# Editing a minibinder against TusA

The target is the sulfur carrier protein TusA from Colwellia psychrerythraea.

Target sequence: MTTTIFQQTNHTLDAIGLRCPEPVMMVRMNIRKIASGETLLIKCDDPSTARDIPSFCRFMEHELLAKQTDTLPFLYVIKKN

Starting binder: QNLASMSPAEVRRAVRRLARRNLRLIAEIEELIRDEPEEFADVRRYLRDIRRWLERALRRPSRRAVAQARLMLEFLRSIKEKVIKRKRRRAAAQ

This is the structural model for those sequences.
């Protein structure tokens, strides 16, 4: 059985139902609490996250390892640097 | 103060107070980035979106809005810290 990157994360944030700017705010609050090199899965359904989460990774210098935005819920995996 | 014990008037006052604190911090960040609008375009967008959220929270105060406005202060503080570090790094490279 093949396990995807979305199934092999250290932490999970459920942001379903949250709307801009709450998803990215919660991402920041969660990633602050994890260790460098750890990964965070974000589950959400606000279309603004397609702009906001990549921008957050660029500004904060974290790594966006994967995203899936073609079906709900949207999924993102961030690795903390 | 315990959110569950707040009266509607206390909730409204808390949202108002938190919104003022958030807006003050937004203004501080805007001042820091005013001379480099392209470098901080993503920050400017976050600040605009938070302002819009605060306007909605002021129109419809709730215990949830109090909790979220507190978290927004933490988010804005981390953004301000990163802006300051980015500006110092850029100044040192000149």

Every structure and binding outcome here comes from computation rather than experiment.

## 1. D42E/Y46W

What is the predicted binding outcome of D42E/Y46W? An improvement, making this variant the running best. The binder's Tyr46, on helix 2, hydrogen-bonds to the backbone of target Asp52 and Phe56. Trp46 still bonds to Asp52 and spreads its larger ring against target Ser55, Phe56 and Phe59. Binder position 42 trades a salt bridge with target Arg58 for contact with Phe59. Better coverage of this aromatic patch may explain the gain, though either edit could contribute.

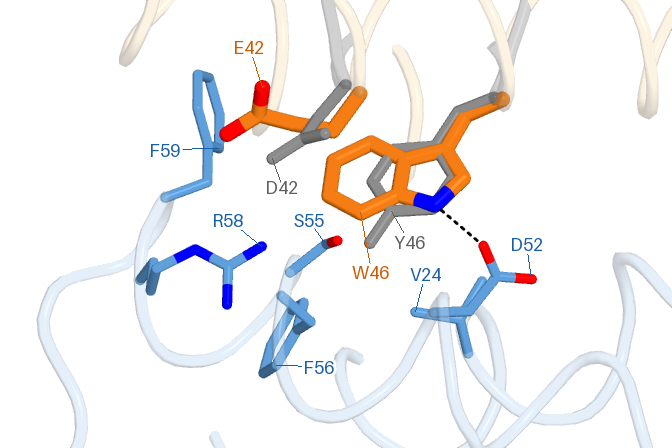
Y46W and D42E, with old side chains in gray, new ones in orange and target residues, including Asp52, Phe56 and Phe59, in blue. The close-ups each come from a single predicted structure, whose polar contacts are dashed; the text counts only contacts that most of the models share.

## 2. L71I/L73Q

Is L71I/L73Q expected to increase affinity? Yes, slightly, and both edits are kept. On helix 3, the binder's Leu71 touches target Met25 and Met29. Ile71 also reaches Met26, so its branched shape may suit this methionine cluster better. Binder position 73 makes no lasting contact before or after.

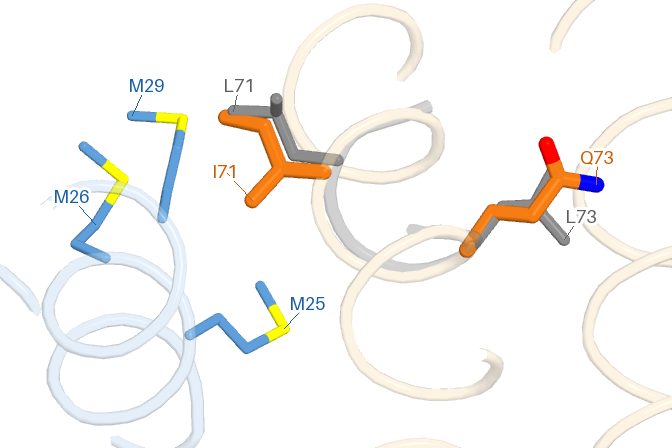
L71I and L73Q, shown with target Met25, Met26 and Met29.

## 3. W46H/R86W

Does W46H/R86W leave predicted binding unchanged? No, it falls sharply, and the running best stands. The binder's smaller His46 reaches target Asp52 and Ser55 but loses Phe56 and Phe59. Binder Arg86 hydrogen-bonds to the backbone of target Arg58 and Phe59, whereas Trp86 finds no stable partner. Both edits loosen the hold around Phe59, a plausible cause of the drop.

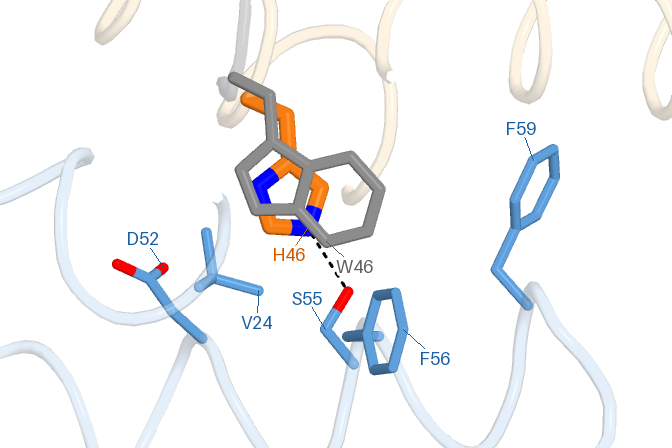
W46H with target Asp52, Ser55, Phe56 and Phe59.

## 4. R34A/R45I/W46L/Q68R

What does R34A/R45I/W46L/Q68R do to modelled binding? It reduces it, so the edits are dropped. The binder's Leu46 only grazes target Pro21 and Val24, and losing tryptophan's contacts probably outweighs the new salt bridge from binder Arg68 to target Glu22. Binder Ile45 largely lets go of target Arg51, and position 34 stays off the interface.

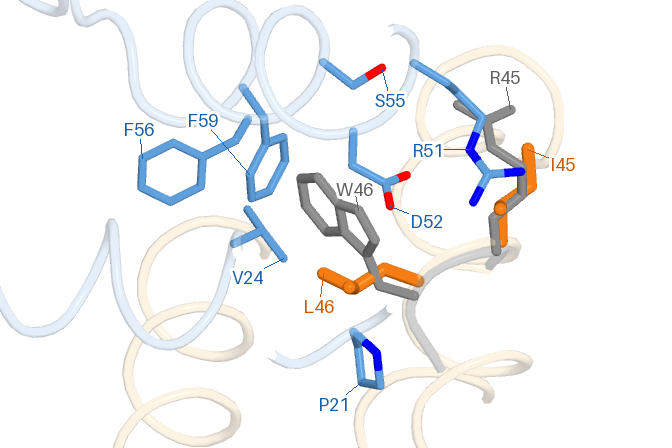
W46L and R45I with target Pro21, Val24, Arg51 and Phe56.

## 5. A69T/M72G/E74G/K82Q

Is A69T/M72G/E74G/K82Q expected to raise affinity? Yes, slightly, and this variant becomes the running best. The binder's Gln82 replaces lysine's salt bridge to target Glu61 with hydrogen bonds to Glu61 and the Phe59 backbone. Binder Gly74 bonds through its own backbone to target Arg28, Gly72 gives up most contact with target Met25, and Thr69 lies off the interface. The new hydrogen bonds may help, but no edit can be credited alone.

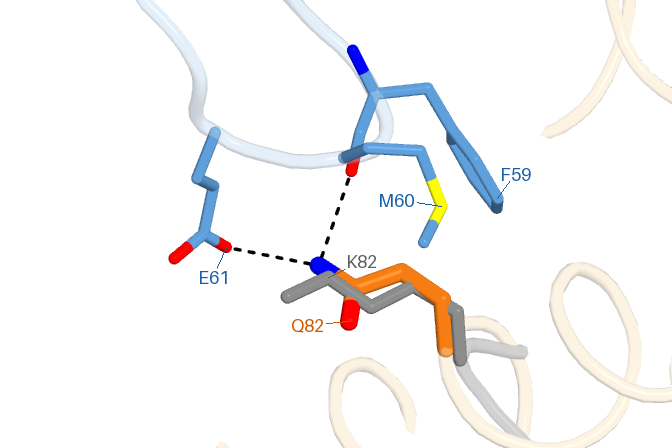
K82Q with target Phe59, Met60 and Glu61.

## 6. W53F/R86Q

Does W53F/R86Q leave computed binding unchanged? Yes, roughly, so the running best stays. Binder Phe53 loses tryptophan's hydrogen bond to target Glu22 but still covers Pro21. Binder Gln86 loses arginine's links to target Arg58 and Glu61 but holds the Phe59 backbone. The lost polar contacts appear dispensable here.

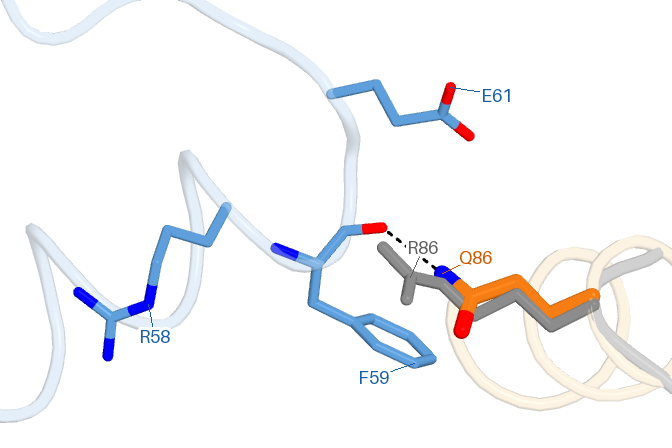
R86Q with target Arg58, Phe59 and Glu61.

## 7. R45E/D49L

What is the predicted effect of R45E/D49L? No meaningful shift, and neither edit is kept. The variant removes two like-charge pairings, binder Arg45 near target Arg51 and binder Asp49 near target Asp52, while Leu49 preserves contact with target Cys20. Those repulsions may cost little, perhaps because water screens them.

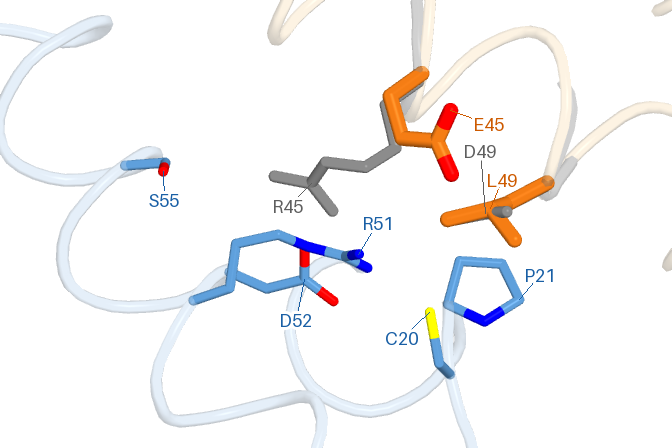
D49L and R45E with target Cys20, Arg51 and Asp52.

## 8. V83S/K85N

Is V83S/K85N expected to strengthen binding? No, little change is expected, and the running best holds. Binder position 83 merely brushes target Phe59 with either side chain. Binder Asn85 loses lysine's salt bridge to target Glu61, possibly offset by a new one between binder Glu42 and target Arg51.

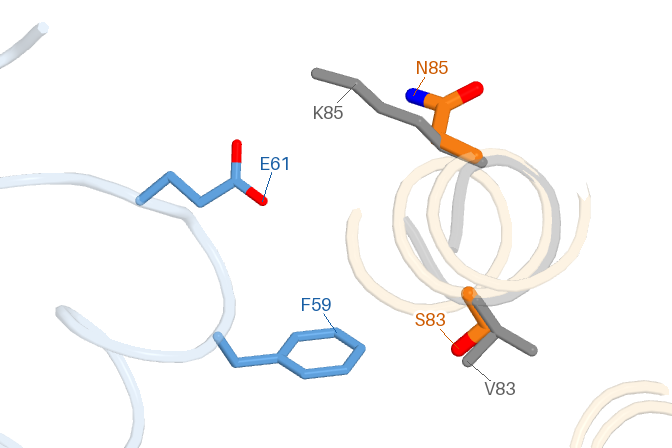
V83S and K85N with target Phe59 and Glu61.

## 9. R45D/I79F

Does R45D/I79F leave predicted binding where it is? No, it goes down, and the variant is set aside. Binder Phe79 touches target Phe56, Phe59 and Met60, where isoleucine touches only Phe59, so its contacts alone don't explain the loss. The ring may crowd the interface: binder Arg86 loses its salt bridge to target Glu61. Alternatively, binder Asp45, which hardly reaches target Arg51, may weaken helix 2, since aspartate forms helices poorly.

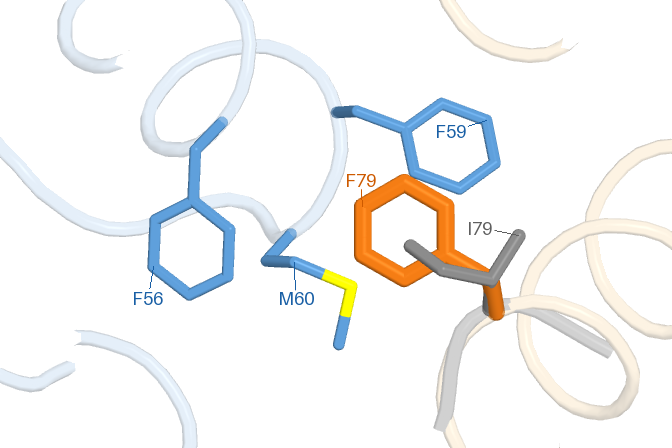
I79F with target Phe56, Phe59 and Met60.

## 10. E42D/W46Y/G72M/Q82K

What is the computed outcome of E42D/W46Y/G72M/Q82K? Weaker binding, so these returns to starting residues are discarded. Binder Asp42 and Lys82 regain salt bridges to target Arg58 and Glu61, and binder Met72 again meets target Pro21 and Met25. But binder Tyr46 lacks tryptophan's broad contact with target Phe56 and Phe59, which may matter more than the restored pairings.

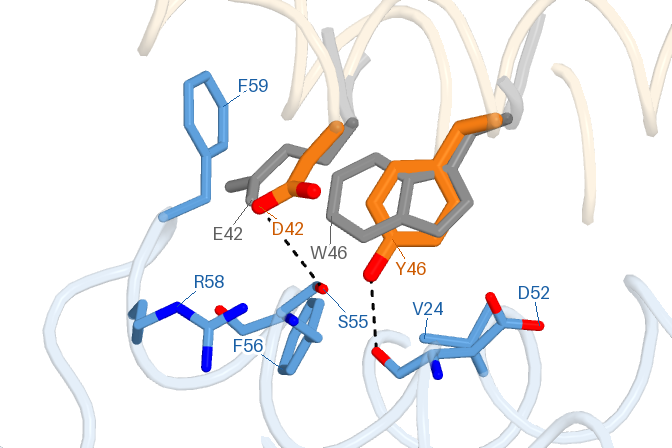
W46Y and E42D with target Asp52, Phe56, Arg58 and Phe59.

## 11. D49L/I79V

Is D49L/I79V expected to improve affinity? No, it stays about level, and the running best is unchanged. Binder Leu49 keeps aspartate's contact with target Cys20, and binder Val79 still rests against target Phe59. A modest aliphatic side chain seems sufficient at position 79.

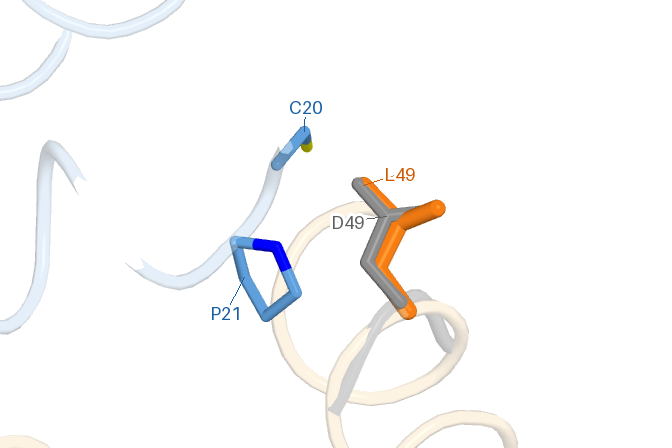
D49L with target Cys20 and Pro21.

## 12. Q68R/I71A

Does Q68R/I71A leave modelled binding unchanged? Yes, essentially, and it is not carried forward. Binder Ala71 keeps target Met25 but loses Met26 and Met29, while binder Arg68 adds a salt bridge to target Glu22 and contact with Met25. Gain and loss may cancel, or both may be small.

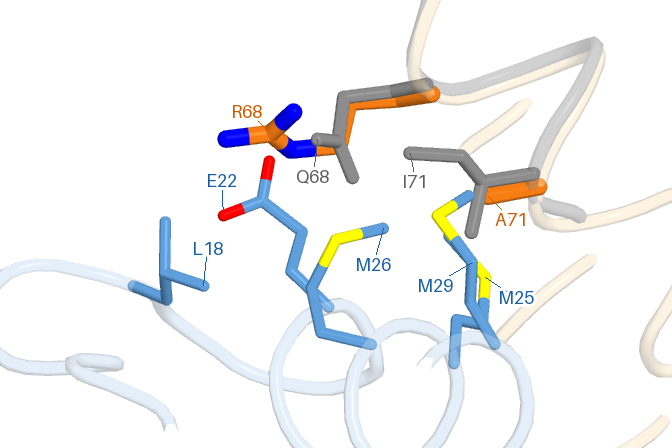
Q68R and I71A with target Glu22, Met25, Met26 and Met29.

## 13. W53V/R86Y

How does W53V/R86Y affect predicted binding? There is no real shift, so the running best remains. Binder Val53 still touches target Pro21, without the hydrogen bond to Glu22. Binder Tyr86 gives up the salt bridge to target Glu61 but keeps the backbone bonds to Arg58 and Phe59, suggesting that charge is not essential there.

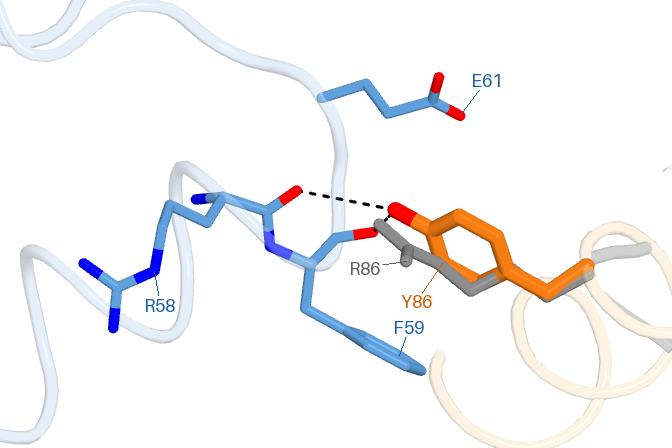
R86Y with target Arg58, Phe59 and Glu61.

## 14. W46L/I71A

Is W46L/I71A expected to increase affinity? No, a large decrease is expected, and the variant is dropped. Binder Leu46 loses the hydrogen bond to target Asp52 and contact with Ser55, Phe56 and Phe59. Binder Ala71 retreats from the target's methionines, only skimming Met29. Because I71A is tolerated alongside Q68R, losing tryptophan is the likelier cause, though the two losses may compound.

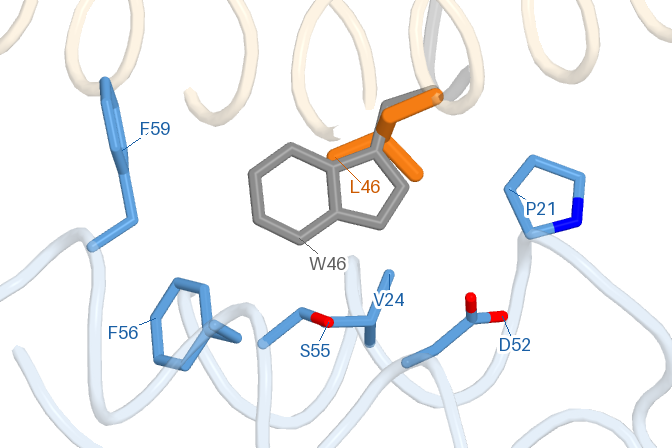
W46L with target Asp52, Ser55, Phe56 and Phe59.

## 15. R45P/D49M

Does R45P/D49M leave predicted binding unchanged? No, it goes down, and neither edit is kept. Binder Met49 retains target Cys20 and adds Arg51, while binder Pro45 loses arginine's contact with the target. Proline lacks the backbone hydrogen that a helix relies on, so it may disturb helix 2 right beside binder Trp46.

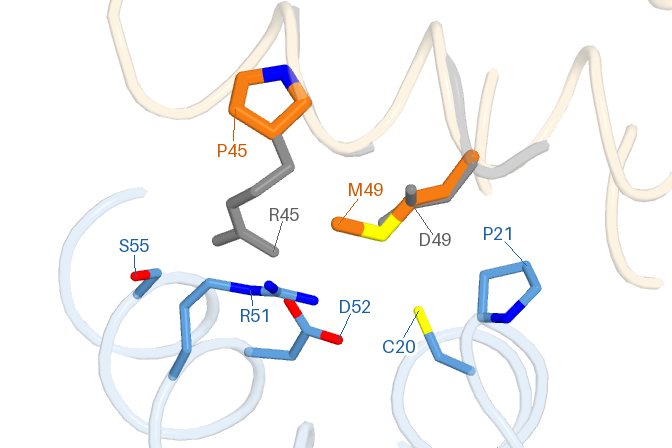
D49M and R45P with target Cys20, Arg51 and Asp52.

## What TusA wants from a binder

The overall best is variant 5, which accumulates D42E/Y46W/A69T/L71I/M72G/L73Q/E74G/K82Q. It is predicted to bind far better than the start, with a confidently modelled interface.

Final binder: QNLASMSPAEVRRAVRRLARRNLRLIAEIEELIRDEPEEFAEVRRWLRDIRRWLERALRRPSRRAVAQTRIGQGFLRSIKEQVIKRKRRRAAAQ

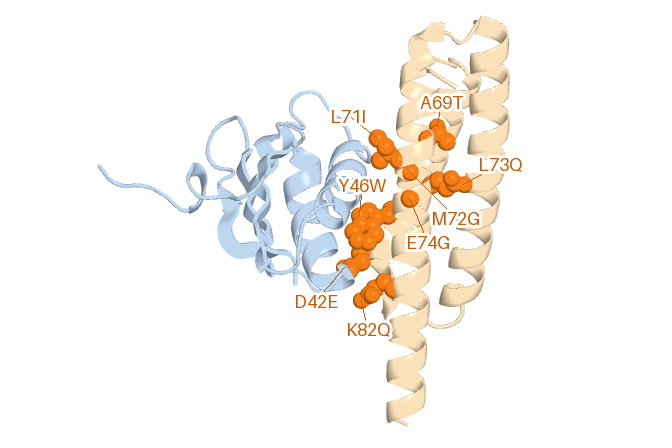
The final complex, with the target in pale blue, the binder in pale orange and side chains that differ from the start as orange spheres.

Above all, the predictions favor tryptophan at binder position 46, covering target Ser55, Phe56 and Phe59 while hydrogen-bonding to Asp52. Every variant replacing it fares worse, although each also carries other edits. Hydrophobic binder residues complete the core: Phe40, Val43 and Ile79 around target Phe59, Ile50 and Trp53 over target Pro21, Ile71 on the methionine cluster, and Phe75 against target Val24, Met25, Arg28 and Phe56.

At the edges, the models favor polar partners: binder Gln82 and Arg86 for the target's Phe59 backbone and Glu61, binder Ser78 and the Gly74 backbone for target Arg28, and binder Arg64 for target Glu22. Individual salt bridges seem negotiable, and binder positions 49, 53, 83 and 85 tolerate change.

The predictions argue against a smaller residue at binder position 46. More tentatively, since these edits never appear alone, they disfavor proline or aspartate at 45, a bulky ring at 79, and a side chain at 86 that loses its hold on the target's backbone.